# Side-chain fit between a nanobody and thiopurine S-methyltransferase

The starting design was a 114-residue nanobody resting against strands and neighboring loops of thiopurine S-methyltransferase from Verrucomicrobiota. All structures and binding effects described here were computed, not measured.

Target sequence: MSSVDWEKRYQQADTPWDKGLPHPMIECWRGLDLAPGVIVVPGCGRGWDLRAWAMMFPEHQVLGIDLAESAVADAQKNCADLPNVRVIVADFFDHAHWHDLAAMRNSSISLIWEHTCFCAIHPAMRQTYAATVAALLKPGARLVGVFFTDIREDNGQGPPWNCSMDELQNLFGSHFVIDSPDWKHLTFFGRDGEERSLCLMRMD

Starting nanobody: QVQLVESGGGLVQAGGSLRLSCAASGSLDNVRLMGWYRQAPGKQRELVAAIGNGERTAFADSVKGRFTLSRDNAKNTVYLQMNSLKPEDTAVYYCNVLMRNSYWGQGTQVTVSS

Residues are numbered sequentially along each chain, not by an antibody scheme. The binder's L33, A50, A58 and L98 covered a nonpolar patch formed by target P139, V177, M201 and M203, while binder M99 lay against target W29, D179, P181 and C199. Polar contacts included a salt bridge from binder R100 to target D179 and a hydrogen bond between the backbones of binder T57 and target D204. All substitutions below were made in the binder.

## 1. F59K

F59, in CDR2, only grazed target P139. The F59K variant was predicted to bind more strongly than the starting design and was carried forward.

The lysine brushed target P139 and D204, while binder L47 lost its contact with target G140 and binder R100 its salt bridge to D179. A positive charge may have suited the target's acidic C-terminus better than an aromatic ring, though such light contacts did not fully explain the gain.

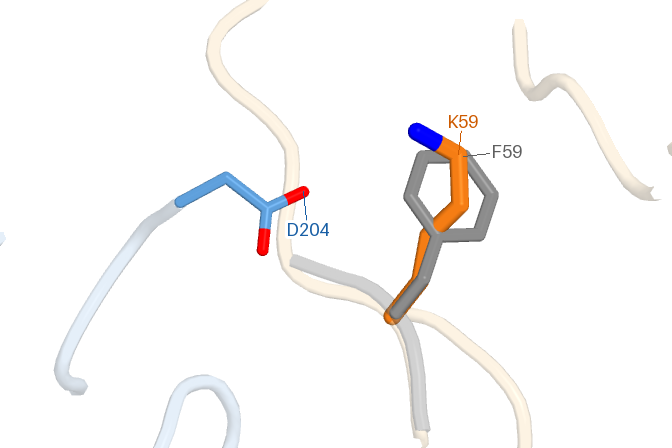
F59K beside target D204, with the old side chain in gray, the new one in orange and the target in blue. Only one of the repeated predictions is pictured each time, with dashes for its possible hydrogen bonds; the text goes by what most predictions agree on, which may be fewer bonds.

## 2. T57G+L98R+R100K

T57 made the backbone bond to target D204, L98 lay on target M201, and R100 now paired with target D182. Applied to the best design so far, these substitutions strongly disfavored predicted binding.

No reliable pose emerged. Placing a charged arginine against nonpolar M201 was a plausible cause, but the three effects could not be separated.

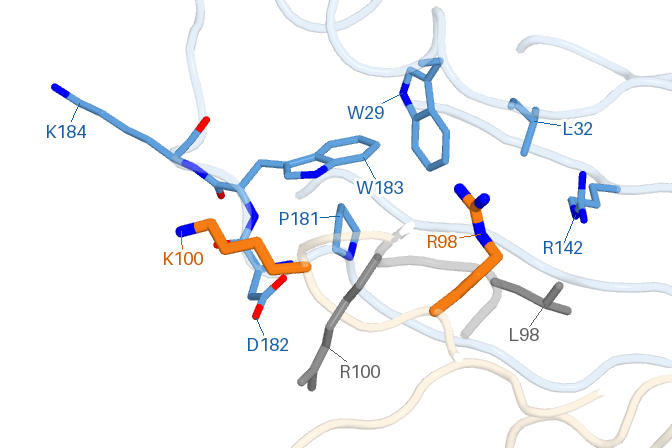
L98R and R100K overlaid on the earlier pose, near target W29, L32, R142 and D182.

## 3. R32Y

R32, in CDR1, lay against target D179 and donated a hydrogen bond to the backbone of target I178. When modeled, R32Y appeared to impair binding severely.

The nanobody could not be placed with confidence. Tyrosine lacks arginine's charge and flexibility, both of which probably suited a position beside an aspartate.

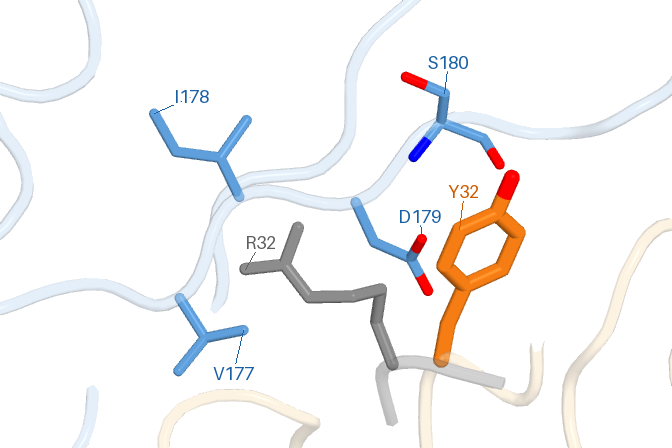
R32Y overlaid on the earlier pose, with target V177, I178, D179 and S180.

## 4. R56K+L98I+N101T

R56 hydrogen-bonded to the target backbone at G173, S174 and F176 and rested on V177 and M203. L98 touched target M201, and N101 skimmed target G31 and D33. This variant's computed affinity was higher than that of the best design so far, and all three substitutions were kept alongside F59K.

K56 gave up the hydrogen bonds but stayed on V177 and M203, I98 remained on M201, and T101 settled against target G31 and L32. In this design, binder K59 also formed a salt bridge and a backbone hydrogen bond with target D204. Closer contact at positions 101 and 59 may have outweighed the lost bonds, although no single substitution could be credited.

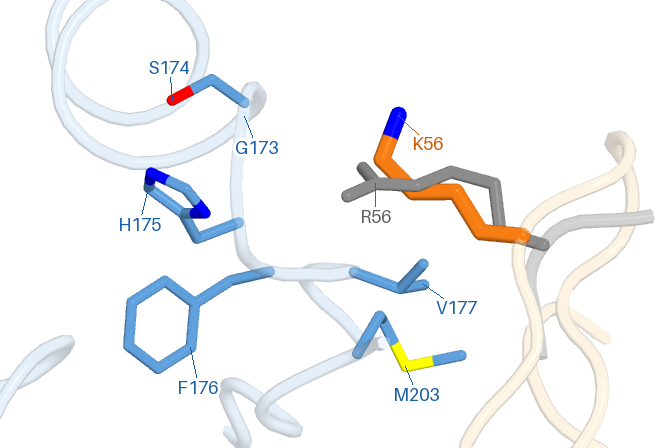
R56K beside target G173, S174, F176, V177 and M203.

## 5. R32Y

In the updated design, R32 still leaned on target D179 but no longer bonded to I178. The prediction for R32Y here was a large loss of affinity.

Again there was no dependable pose. This suggested that arginine's value lay less in the I178 bond than in its charge or shape next to D179.

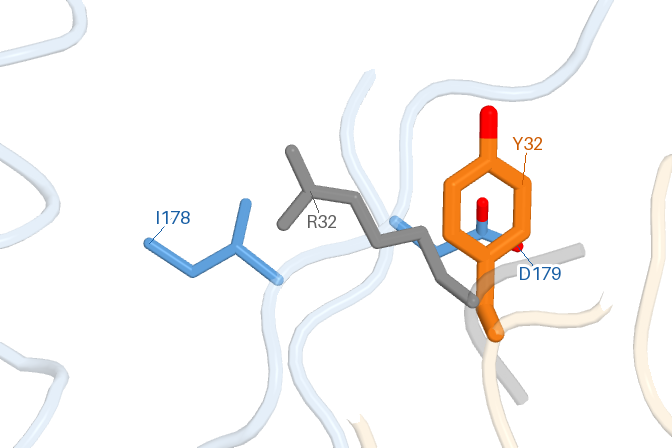
R32Y with target I178 and D179.

## 6. A58K

The methyl group of A58, in CDR2, sat against target P139 and M203. In predicted binding, A58K fell far short of the best design so far.

The complex had no well-defined arrangement. A long, charged side chain was probably hard to accommodate in this close, nonpolar contact.

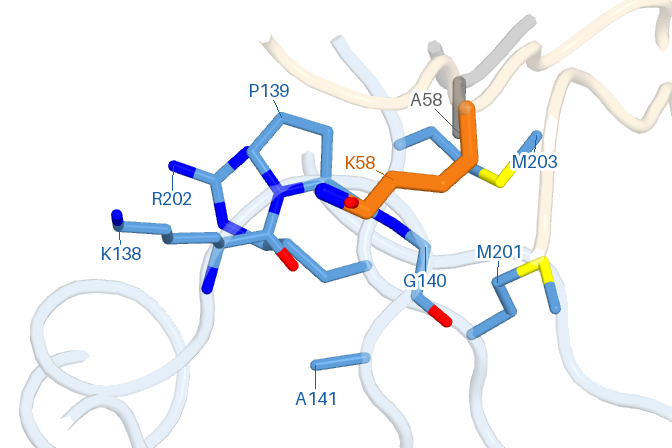
A58K overlaid on the earlier pose, near target K138, P139, M201 and M203.

## 7. T57I+A58M+T101R

T57 held the backbone of target D204, A58 met target P139 and M203, and T101 touched target G31 and L32. The variant was expected to bind much more weakly than the best design so far.

It yielded no trustworthy pose. Methionine might have been too large for position 58 even without a charge, but either accompanying substitution could also have been responsible.

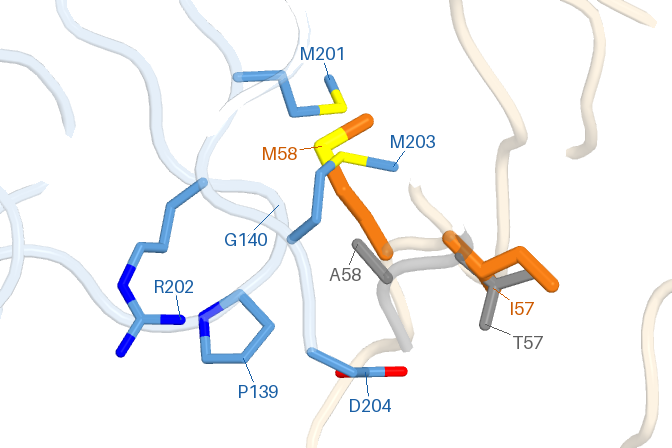
A58M and T57I overlaid on the earlier pose, near target P139, M203 and D204.

## 8. I98M

I98, in CDR3, rested on target M201. Introducing I98M into the best design so far heavily disfavored binding in the model.

No convincing placement was found. Both leucine and isoleucine had been accommodated here, so the site seemed to prefer a compact, branched side chain to a longer, flexible one, even when that one was also nonpolar.

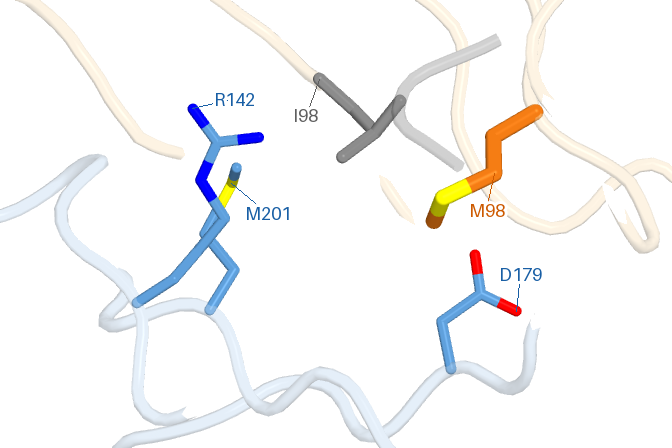
I98M overlaid on the earlier pose, with target R142, D179 and M201.

## 9. T57Y+M99Y+T101L

T57 supplied the backbone link to target D204, M99 nestled among target W29, P181 and C199, and T101 lay on target G31 and L32. As modeled, the combination appeared to weaken binding greatly.

The pose was uncertain. All three side chains grew, and a rigid tyrosine may have fitted poorly where methionine could bend, though its effect was not isolated.

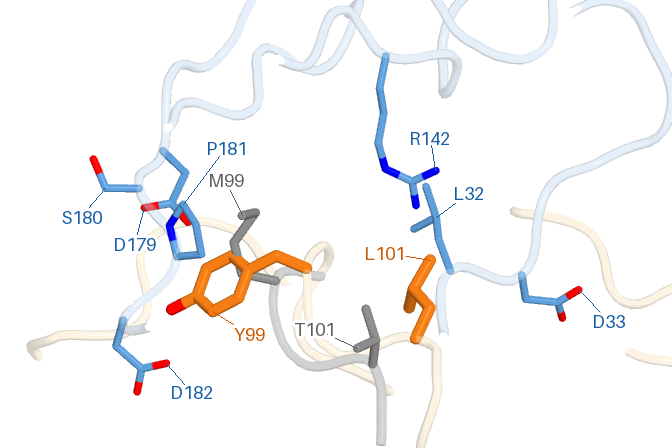
M99Y and T101L near target L32, D33, D179 and P181.

## 10. A58F

A58 made its small contact with target P139 and M203. The predicted affinity of the A58F variant was far lower than that of the best design so far.

The ring kept those partners and reached target G140 and M201, and binder L33 gained a backbone hydrogen bond to target D179. However, target D204 lost its hydrogen bonds with binder T57 and K59, along with the K59 salt bridge. The added bulk seemingly pushed this stretch of CDR2 off the target's C-terminus, a cost that wider packing did not repay.

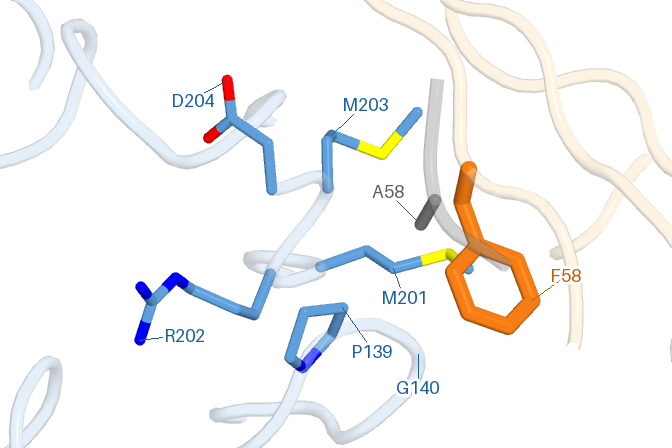
A58F among target P139, G140, M201, M203 and D204.

## 11. L33W

L33, in CDR1, sat amid target V177, D179, M201 and M203. For L33W, the calculation pointed to a steep drop in affinity.

No clear binding mode remained. Tryptophan's double ring probably exceeded the room available against the target's strands.

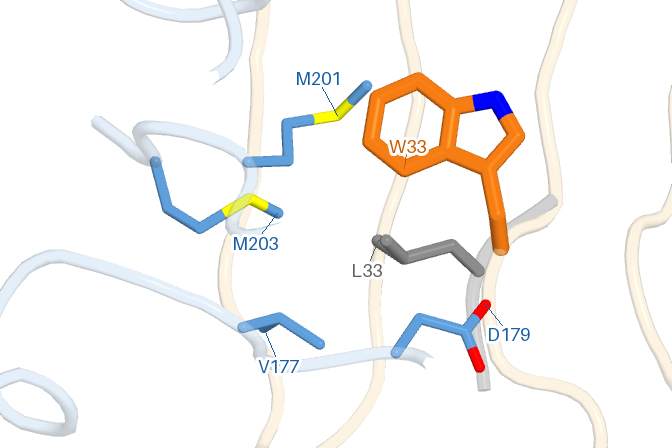
L33W overlaid on the earlier pose, with target V177, D179, M201 and M203.

## 12. R32E+L33S+K56P

R32 and L33 both touched target D179, L33 also covered M201, and L33 and K56 shared target V177 and M203. This set was predicted to underperform the best design so far by a wide margin.

With no reliable pose, each substitution remained suspect. Glutamate could have repelled D179, serine offered little nonpolar surface, and proline might have distorted CDR2.

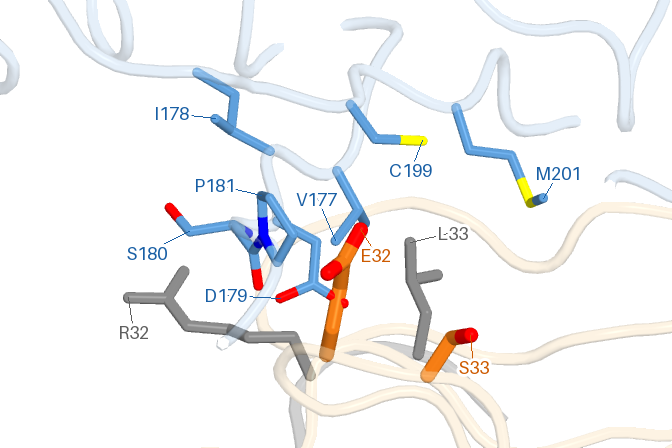
R32E and L33S overlaid on the earlier pose, near target V177, D179 and M201.

## 13. L33F+G52N+T57S

L33 occupied the nonpolar patch, G52 lay at the fringe of target M203, and T57 bonded to the backbone of target D204. Much weaker binding was predicted for this variant than for the best design so far.

Its position on the target was unresolved. Phenylalanine or asparagine may have crowded the area around M203, although a contribution from T57S could not be excluded.

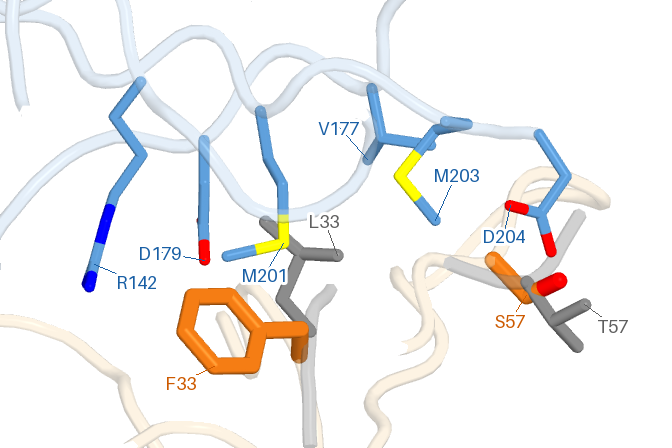
L33F and T57S overlaid on the earlier pose, near target V177, M201, M203 and D204.

## 14. L33Y

L33 contacted target V177, D179, M201 and M203. Applied alone, L33Y sharply disfavored computed binding.

No credible pose was obtained. Together with the tryptophan and phenylalanine variants, this suggested that the site had room for leucine but not for an aromatic ring.

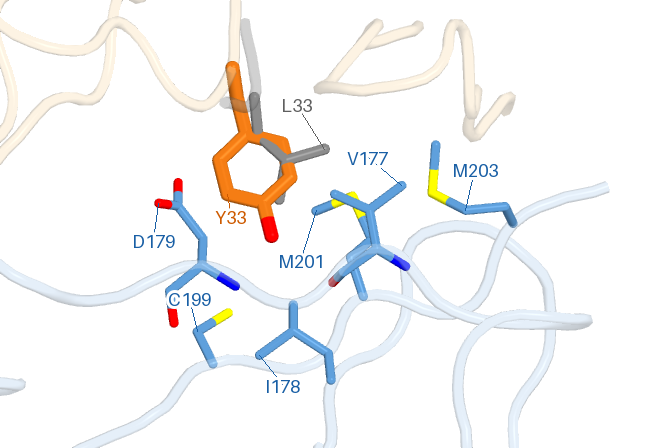
L33Y overlaid on the earlier pose, near target V177, D179, M201 and M203.

## 15. A58H+K59R+M99H

A58 touched target P139 and M203, K59 paired with target D204, and M99 lay against target W29, P181 and C199. In the model, these substitutions appeared to impair binding severely.

H58 extended to target G140 and M201, while H99 added contacts with target D179 and S180. H99 and the backbones of binder R32 and L33 all gained hydrogen bonds to D179. Yet R59 made no lasting contact, and binder T57 lost its bond to D204. As with A58F, releasing D204 may have cost more than the new contacts returned, though no one substitution could be blamed.

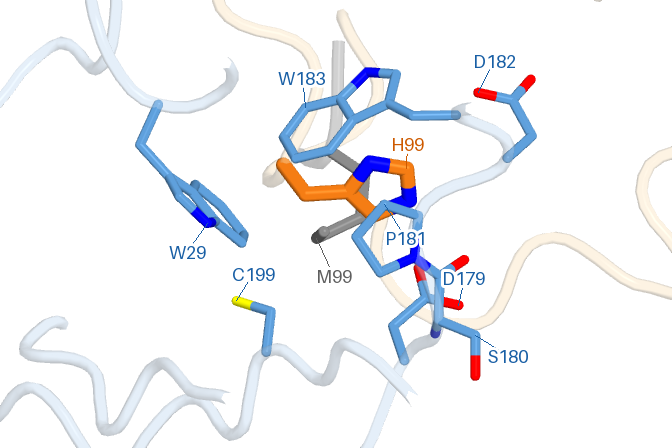
M99H among target W29, D179, S180, P181 and C199.

## The final design and the target's preferences

The best design overall was variant 4, carrying R56K+F59K+L98I+N101T. It had a confidently modeled interface and was predicted to bind far better than the starting design.

Final nanobody: QVQLVESGGGLVQAGGSLRLSCAASGSLDNVRLMGWYRQAPGKQRELVAAIGNGEKTAKADSVKGRFTLSRDNAKNTVYLQMNSLKPEDTAVYYCNVIMRTSYWGQGTQVTVSS

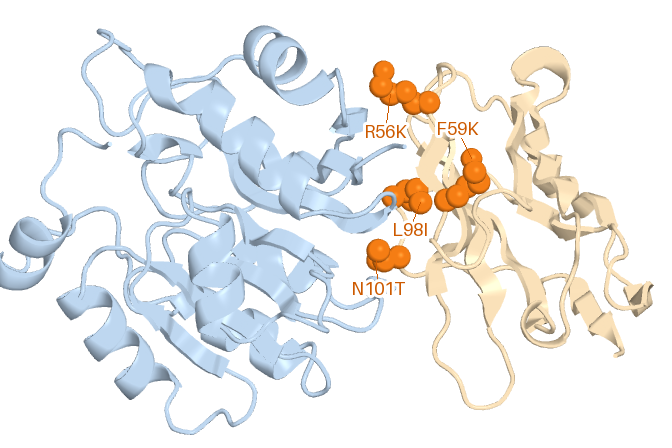
The final complex, with the target in pale blue, the binder in pale orange and side chains that differ from the start as orange spheres.

The predictions favored modestly sized nonpolar side chains over the target's P139, V177, M201 and M203: leucine at binder position 33, alanine at 58 and a branched residue such as isoleucine at 98. In CDR3, the favored design also set M99 against target W29, P181 and C199, and T101 against target G31 and L32, although neither position was varied alone.

Around this core, the predictions favored positive side chains beside target aspartates, with binder R32 at D179 and K59 at D204, and an intact backbone bond from binder position 57 to D204. They disfavored tyrosine at 32, aromatic rings at 33, methionine at 98 and every larger residue tried at 58, even when the added bulk created new contacts.